Biochemist: The target is a bacterial DUF433 domain-containing protein: MHQARQQIAPGIEAGPDLVSGTPVLQGTRIPIWAVVRALVDLGSIEEVARSYEVEPEQIKQALSYTADVLEDIRVGVLT

The starting antibody Fv is: VH: EVQLQQSGPVLVKPGASVKISCKASGYIFTKSKMHWVRQSNGKSLEWIGRIYPFIELGSYKHNFKDKASLTVDKSSSTAYMELHSLTSEDSAVYYCARDLLAYWGQGTTLTVSS VL: QAVVTQESALTTSPGETVTLTCRSSTGALTTSHSVNWVQEKPDHLFTGLIAGTSYRFPGVPARFSGSLIGDKAALTITGAQTEDEAIYFCALKDGFPYVFGGGTKLTVL

Predicted starting complex, target first:
């Protein structure tokens, strides 16, 4: 019983038992990096959402989070 | 050069709604998020929310979730903030600011007066 | 929620080095925090200077630098100029959203 899920951004959770602290879609164990990879492979927010059985808004939230992390890296914030 | 041009000052009565615009130029509008911030009494700054224009995803500080609605018009490179159910406590100067707060609009003065 | 504290006012002279500080009530600021610095000049003219604690935006004069000093974030102006007279806000990215300090009025005499 180690599931201390914390919302770290809209629609995004993390916790020590969630893929070794990797951010996931809220209410799932789907890592954000997997969402980004799936977008590259499928080319459509709608197709990725259908594939993971989540709402399209959740895929948009993963993209928003990814952009924020990359922006932090660009300005030298340790993430 | 990056420019953010906001709509002019607004005087309204309590209970009204207002829509403030922020027209962006000098960059690719859909590549950057837009923040909205207000300054009350010429002093304290308060973050309201942000929008990612390409995917049209808005996020809000909890106390502004029912007060503000953020939208964009991608074809005109314009961001909008609609403010609802205004009270005199909403009187402030409202700013749009791009991305990491690098570039700011000139501000829109909102006066809510009975 | 964090309370972000800045000096209310500082006075310096042209050519001097001045340091403005920004501290959080929730604890020491570290390299995992993101602190922005913004300049306000008369007639509501806001310009970003620093993001990510030390990243200076393109076009910002090199005399502006951001750093961590002890448990605080700092904005240092090395060789202050008269046009640097302004109000300076820091903003802490406390997860989500930003929390602003109260601003430091810098006077250059």
């Amino acid at each position: 019983m180690h599931q201390a899920r914390q919302q770290i951004a809209p629609g995004i959770e993390a916790g020590p038992d969630l893929v070794s602290g990797t951010p996931v879609l809220q209410g799932t164990r789907i890592p954000i990096w997997a969402v980004v990879r799936a977008l590259v492979d499928l080319g459509s927010i709608e197709e990725v959402a259908r594939s993971y059985e989540v709402e399209p808004e959740q895929i948009k939230q993963a993209l928003s989070y990814t952009a924020d992390v990359l922006e932090d890296i660009r300005v030298g914030v340790l993430t | 050069e990056v420019q953010l041009q906001q709509s002019g000052p607004v005087l309204v009565k309590p209970g009204a709604s207002v829509k403030i615009s922020c027209k962006a130029s000098g960059y690719i509008f859909t590549k950057s998020k837009m923040h909205w911030v207000r300054q009350s009494n010429g002093k304290s700054l308060e973050w309201i929310g942000r929008i990612y224009p390409f995917i049209e995803l808005g996020s809000y500080k909890h106390n502004f979730k029912d007060k503000a609605s953020l939208t964009v018009d991608k074809s005109s490179s314009t961001a909008y903030m609609e403010l609802h159910s205004l009270t005199s406590e909403d009187s402030a100067v409202y700013y749009c600011a791009r991305d990491l707060l690098a570039y700011w609009g000139q501000g829109t003065t909102l006066t809510v007066s009975s | 929620q964090a309370v972000v504290t800045q000096e209310s006012a500082l006075t310096t002279s042209p050519g001097e080095t001045v340091t403005l500080t920004c501290r959080s009530s929730t604890g020491a600021l570290t390299t995992s925090h993101s602190v922005n610095w913004v300049q306000e000049k008369p007639d509501h003219l806001f310009t970003g200077l620093i993001a990510g604690t030390s990243y200076r935006f393109p076009g910002v004069p090199a005399r502006f630098s951001g750093s961590l000093i002890g448990d605080k974030a700092a904005l240092t102006i090395t060789g202050a100029q008269t046009e640097d007279e302004a109000i300076y806000f820091c903003a802490l990215k406390d997860g989500f959203p930003y929390v602003f300090g109260g601003g430091t009025k810098l006077t250059v005499l």

Structural biologist: All structures and binding effects here are computed predictions, not measurements.

Biochemist: Numbering the heavy chain (HC) and light chain (LC) each sequentially, what does HC Tyr52→Trp do?

Structural biologist: It is predicted to strengthen binding and becomes the reference. This CDR-H2 tyrosine touches target Ser64 and hydrogen-bonds to Asp68. Tryptophan gives up that bond but covers target Leu63, Ser64 and Ala67, so broader packing on the helix probably outweighs the loss.

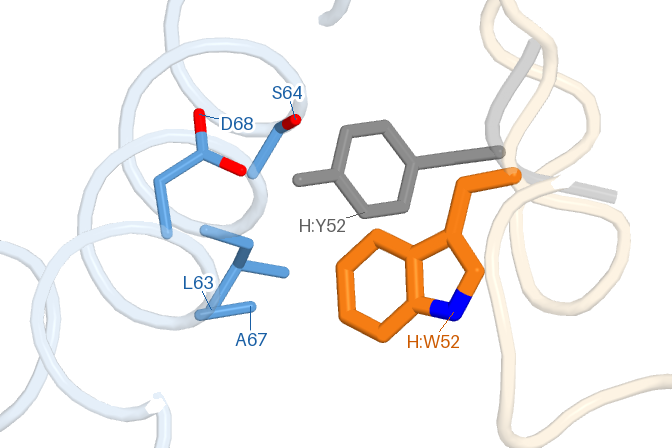
HC Tyr52→Trp, with the old side chain gray, the new one orange, and target Leu63, Ser64, Ala67 and Asp68 blue. The close-ups each come from a single predicted structure, whose polar contacts are dashed; a bond that most other predictions lack is treated as absent in the text.

Biochemist: What about HC Arg50→His/Ile55→Trp/Leu100→Trp with LC Tyr55→Gln?

Structural biologist: Predicted binding weakens sharply, and the antibody cannot be placed reliably. In the reference, HC Arg50 pairs with target Asp68, while HC Leu100 lies against Glu71 and Val75. Lost charge or added bulk could be responsible.

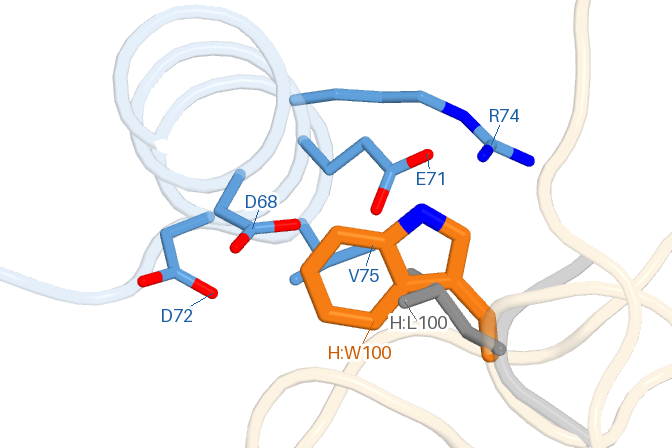
HC Leu100→Trp, overlaid on the reference pose, near target Glu71, Arg74 and Val75.

Biochemist: And HC Asp99→Thr?

Structural biologist: It is predicted to weaken binding greatly. This CDR-H3 aspartate forms a salt bridge with target Arg74, which neutral threonine cannot replace. No dependable complex emerges to show what else changes.

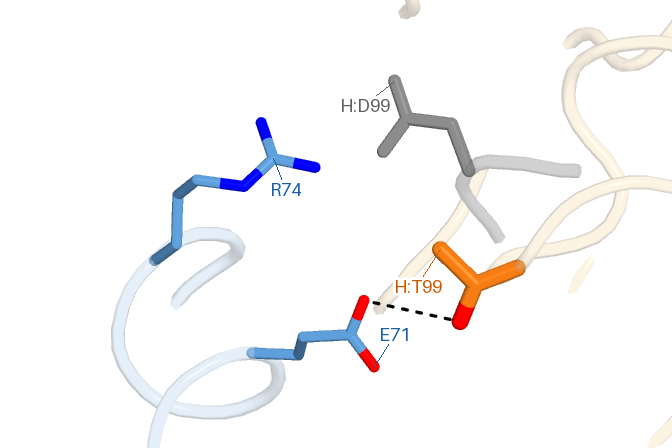
HC Asp99→Thr beside target Glu71 and Arg74.

Biochemist: How does HC Arg50→Lys/Trp52→Met/Leu100→Thr with LC Ala51→Phe fare?

Structural biologist: Much weaker binding is expected, with no trustworthy placement. The mutant removes the ring covering target Leu63, Ser64 and Ala67, and enlarges an LC framework alanine that grazes Val75. Either could matter, as could the other substitutions.

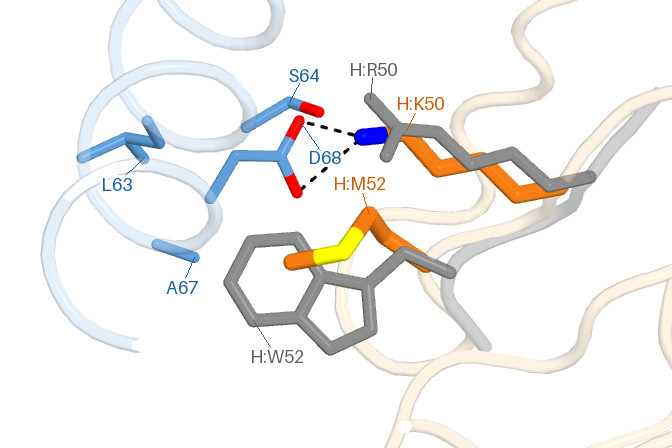
HC Arg50→Lys/Trp52→Met near target Leu63, Ser64, Ala67 and Asp68.

Biochemist: What happens with HC Asp99→Gly?

Structural biologist: Binding is predicted to weaken. Glycine has no side chain to pair with target Arg74, and HC Leu100 also loses target Val75. A new contact between LC Ser34 and target Val77 apparently fails to compensate.

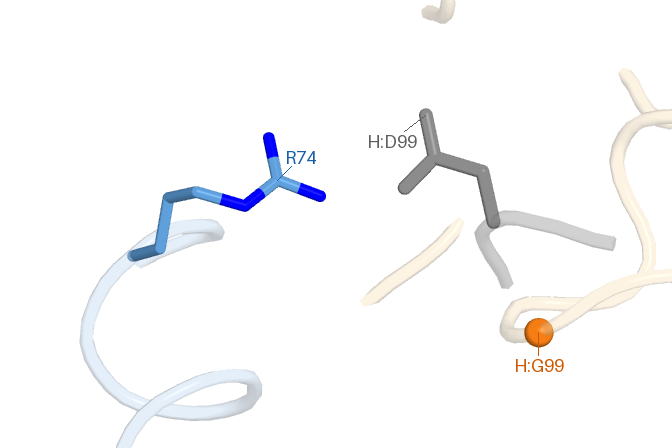
HC Asp99→Gly beside target Arg74.

Biochemist: And HC Ile55→Val/Asp99→Arg with LC Ser32→Lys/Tyr55→Trp?

Structural biologist: Modelled binding is far weaker, and the binding geometry is uncertain. Arginine at HC 99 would face target Arg74 with a like charge. That repulsion is a plausible cause, though it cannot be separated from the accompanying changes.

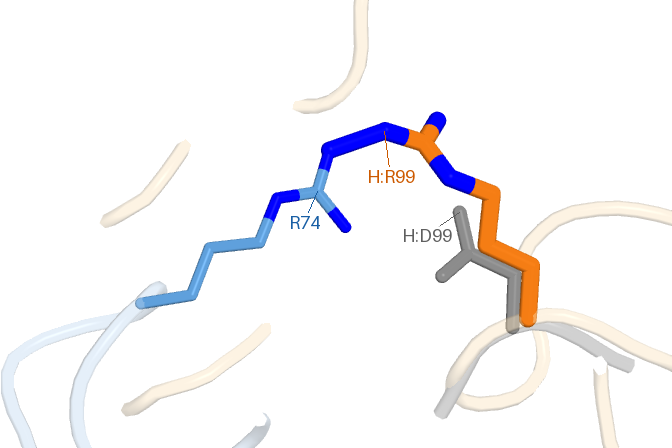
HC Asp99→Arg beside target Arg74.

Biochemist: What does LC Tyr55→Phe do?

Structural biologist: Predicted binding is essentially unchanged, so the reference keeps tyrosine. Either ring at this CDR-L2 position rests on target Val75, suggesting that the hydroxyl adds little.

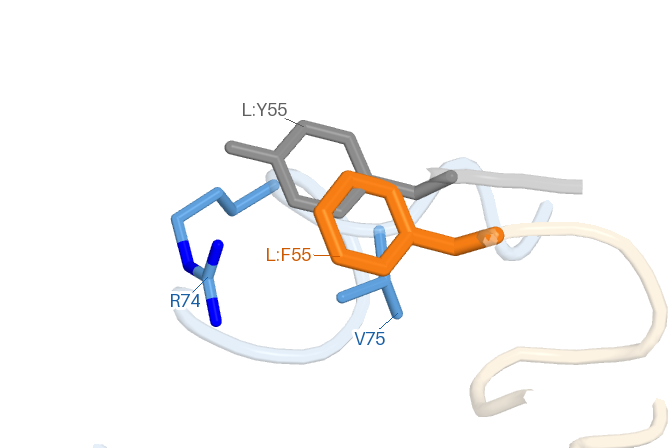
LC Tyr55→Phe near target Arg74 and Val75.

Biochemist: How about HC Arg50→Tyr/Trp52→Phe with LC Gly52→Phe/Tyr55→Thr?

Structural biologist: Together they are predicted to weaken binding severely, leaving no credible complex. They remove a positive partner of target Asp68, shrink the ring beside Leu63, and add bulk where glycine skims Val75 and Val77. No single substitution can be blamed.

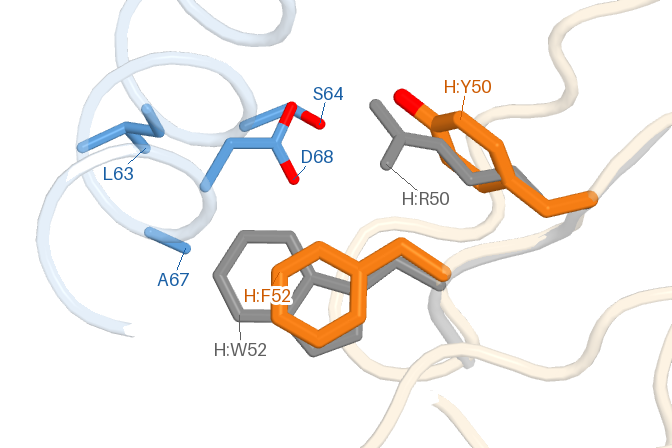
HC Arg50→Tyr/Trp52→Phe, overlaid on the reference pose, near target Leu63, Ser64, Ala67 and Asp68.

Biochemist: And LC Tyr55→Ile?

Structural biologist: Expected binding drops steeply, and the mutant has no reliable pose. Tyrosine and phenylalanine both lie against target Val75, so a flat ring may fit where branched isoleucine does not. Hydrophobicity alone seems insufficient.

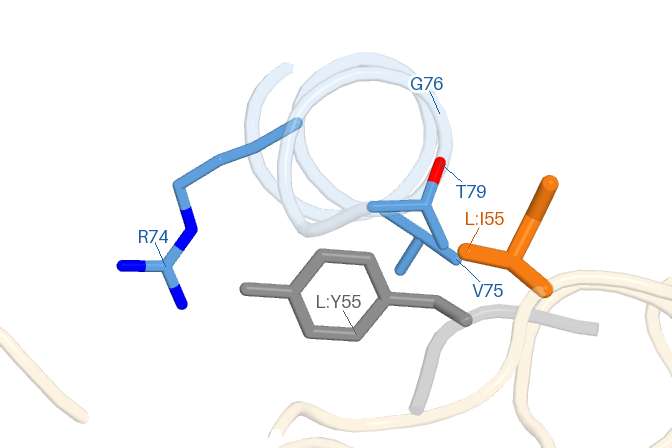
LC Tyr55→Ile near target Arg74, Val75, Gly76 and Thr79.

Biochemist: What about HC Ile55→Leu?

Structural biologist: This is predicted to strengthen binding, and it joins HC Trp52 in the reference. Both side chains touch target Lys60 from CDR-H2, but leucine also reaches Leu63, perhaps because it branches farther from the backbone. Elsewhere, HC Ser59 picks up target Pro10.

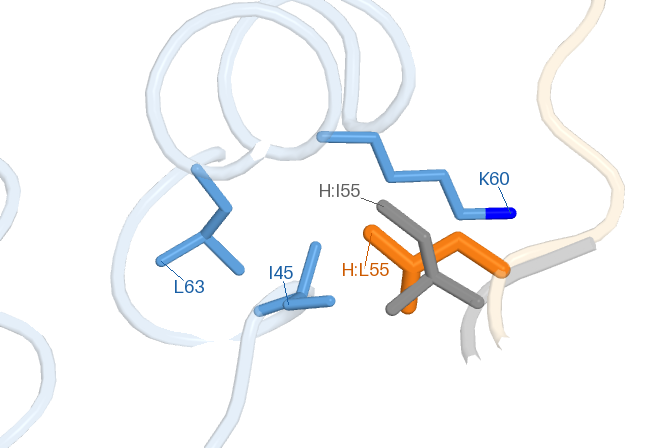
HC Ile55→Leu near target Ile45, Lys60 and Leu63.

Biochemist: How does HC Leu55→Val with LC Gly95→Leu/Phe96→Tyr/Pro97→Gln fare?

Structural biologist: Binding is predicted to strengthen, and all four substitutions enter the reference. In CDR-L3, Gly95 only brushes target Ile8 and Ala9, whereas leucine lies against Tyr65, Asp68 and Val69. LC Tyr96 retains target Ala9 and Pro10 but loses Gln7, LC Gln97 makes no lasting contact, and HC Val55 loses target Leu63. The new leucine packing is a plausible source of the gain, but this mutant does not isolate it.

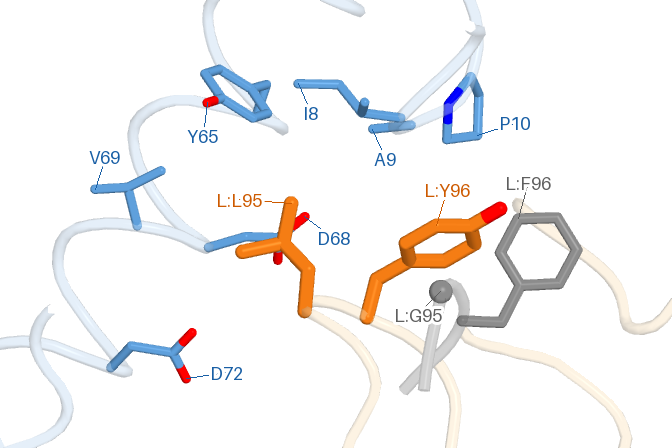
LC Gly95→Leu/Phe96→Tyr, with the old binder overlaid on the new pose, near target Ala9, Pro10, Tyr65, Asp68 and Val69.

Biochemist: What does LC Gly52→Leu do?

Structural biologist: It is predicted to weaken binding drastically, with no convincing placement. This CDR-L2 glycine just grazes target Val75 and Val77, so there may be no room for leucine, or the loop may need glycine's backbone freedom.

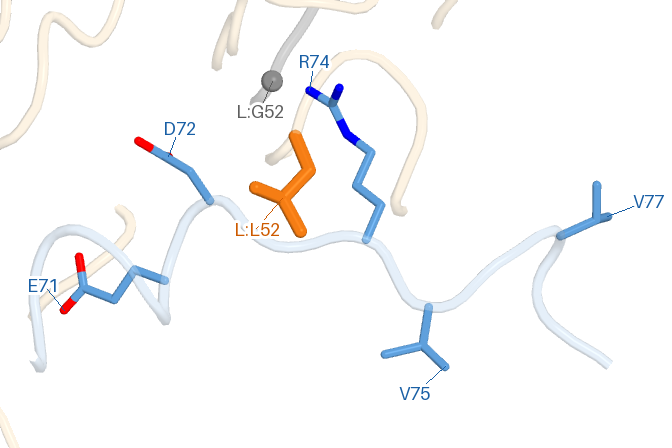
LC Gly52→Leu near target Arg74, Val75 and Val77.

Biochemist: And HC Leu100→Phe?

Structural biologist: Computed binding stays about level, so leucine remains. Both residues contact target Glu71 and Val75. Elsewhere, LC Tyr96 takes over target Tyr65 and Asp68 from LC Leu95, which shifts to Ile8, with no evident net benefit.

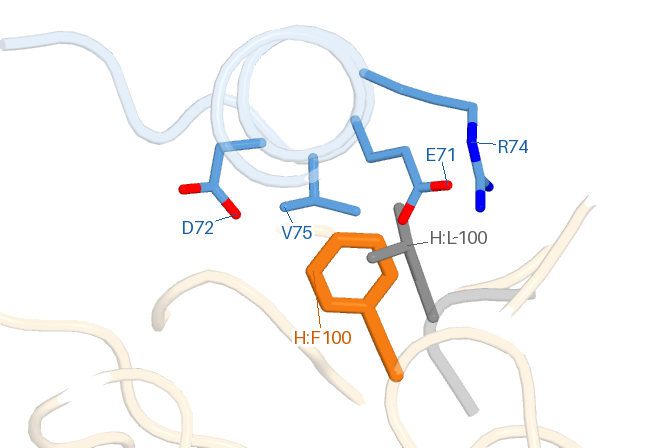
HC Leu100→Phe near target Glu71, Asp72, Arg74 and Val75.

Biochemist: What about HC Lys33→Met/Trp52→Phe with LC Ser34→Ile/Leu95→Gly?

Structural biologist: The prediction is weaker binding. In CDR-H1, methionine still touches target Ser64 but loses lysine's hydrogen bonds to it and the salt bridge to Asp68. HC Phe52 misses target Leu63, and LC Gly95 gives up the helix packing. LC Ile34 adds target Asp72, seemingly too little to offset the combined losses.

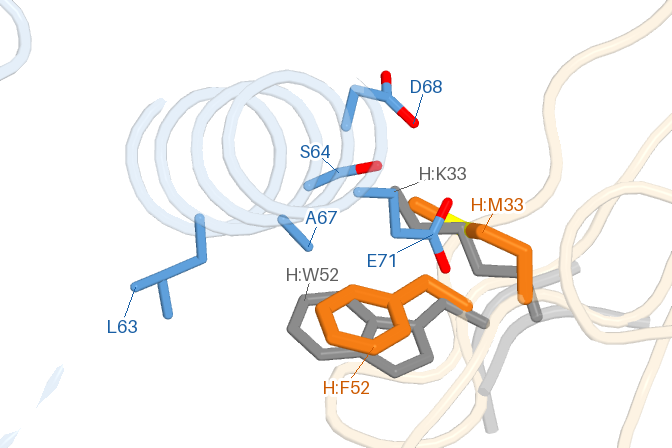
HC Lys33→Met/Trp52→Phe near target Leu63, Ser64, Ala67 and Asp68.

Biochemist: And HC Asp99→Trp with LC Thr31→Met/Ser32→Gln/Tyr55→Asp?

Structural biologist: A large loss of binding is predicted, and the complex is poorly defined. Target Arg74 loses its acidic partner, and a charge replaces the ring on target Val75. Both look costly, though the CDR-L1 changes near target Val77 and Leu78 may contribute.

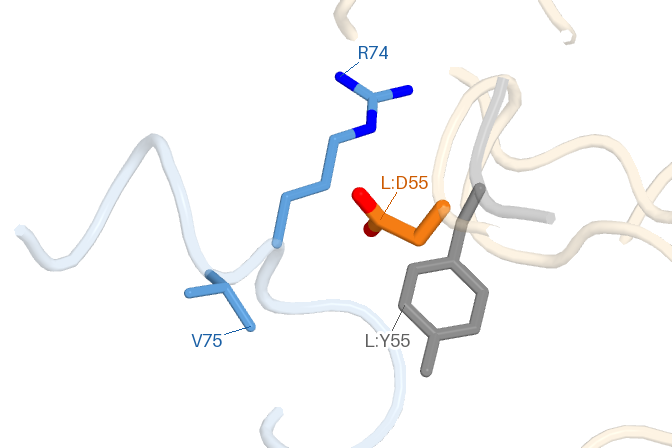
LC Tyr55→Asp near target Arg74 and Val75.

Biochemist: What does HC Asp99→Gly do in the current reference?

Structural biologist: Again it is predicted to weaken binding. The salt bridge to target Arg74 disappears, as does HC Leu100's contact with Val75. LC Tyr55 gains a hydrogen bond to that arginine, apparently an inadequate replacement.

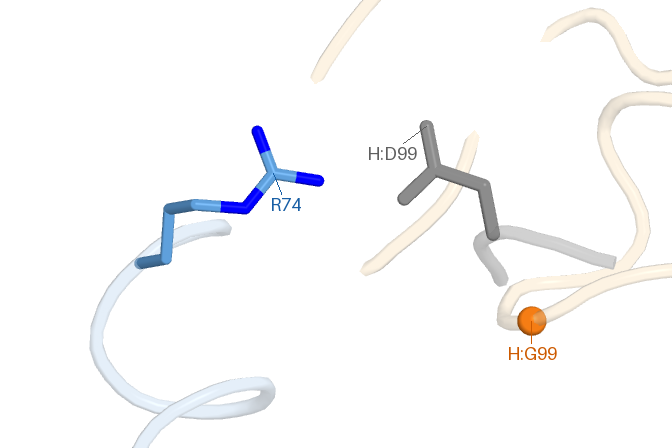
HC Asp99→Gly beside target Arg74.

Biochemist: How about HC Leu57→Pro?

Structural biologist: Predicted binding is much weaker, with no dependable pose. Leucine leans on target Gln61, and proline could both remove that packing and distort the CDR-H2 backbone.

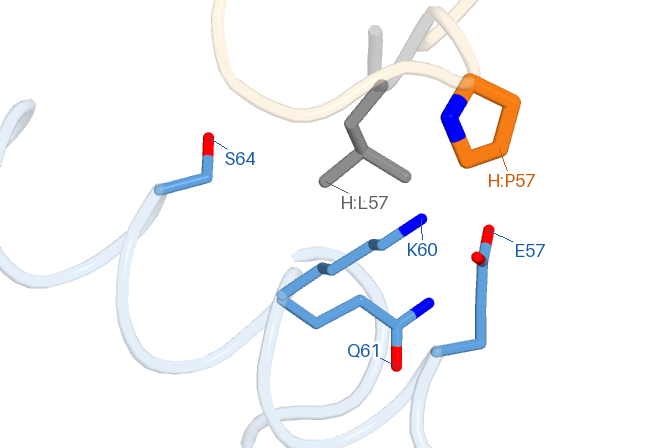
HC Leu57→Pro, overlaid on the reference pose, near target Glu57, Lys60, Gln61 and Ser64.

Biochemist: Which design is best overall?

Structural biologist: The one carrying HC Tyr52→Trp/Ile55→Val and LC Gly95→Leu/Phe96→Tyr/Pro97→Gln. It is predicted to bind far more strongly than the start, with moderate confidence in the interface. Its sequence is: VH: EVQLQQSGPVLVKPGASVKISCKASGYIFTKSKMHWVRQSNGKSLEWIGRIWPFVELGSYKHNFKDKASLTVDKSSSTAYMELHSLTSEDSAVYYCARDLLAYWGQGTTLTVSS VL: QAVVTQESALTTSPGETVTLTCRSSTGALTTSHSVNWVQEKPDHLFTGLIAGTSYRFPGVPARFSGSLIGDKAALTITGAQTEDEAIYFCALKDLYQYVFGGGTKLTVL

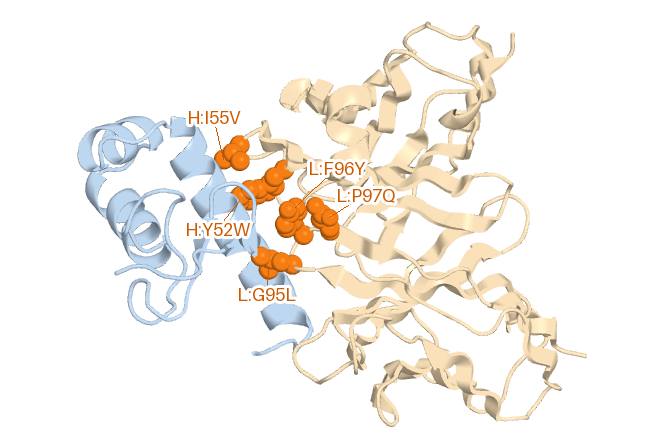
The final complex, with the target pale blue, the binder pale orange, and side chains that differ from the start as orange spheres.

Biochemist: What does this target want from a binder?

Structural biologist: The predictions favor complementary charges along its helix: HC Lys33 and Arg50 against target Asp68, LC Lys93 against target Asp72, and HC Asp99 against target Arg74. Every mutant replacing that aspartate fares worse, although the contacts do not explain why threonine costs more than glycine.

Around those charges, they favor aromatic and aliphatic packing. HC 52 suits a broad tryptophan ring over target Leu63, Ser64 and Ala67. Beside target Val75, LC 55 takes tyrosine or phenylalanine, and HC 100 leucine or phenylalanine. Aliphatic residues at HC 55 and 57 cover target Lys60 and Gln61. LC Leu95 and Tyr96, favored as part of a group, extend the packing to target Tyr65, Val69 and Pro10.

They argue against removing the salt bridges, putting isoleucine at LC 55, adding bulk at LC Gly52, or placing proline at HC 57.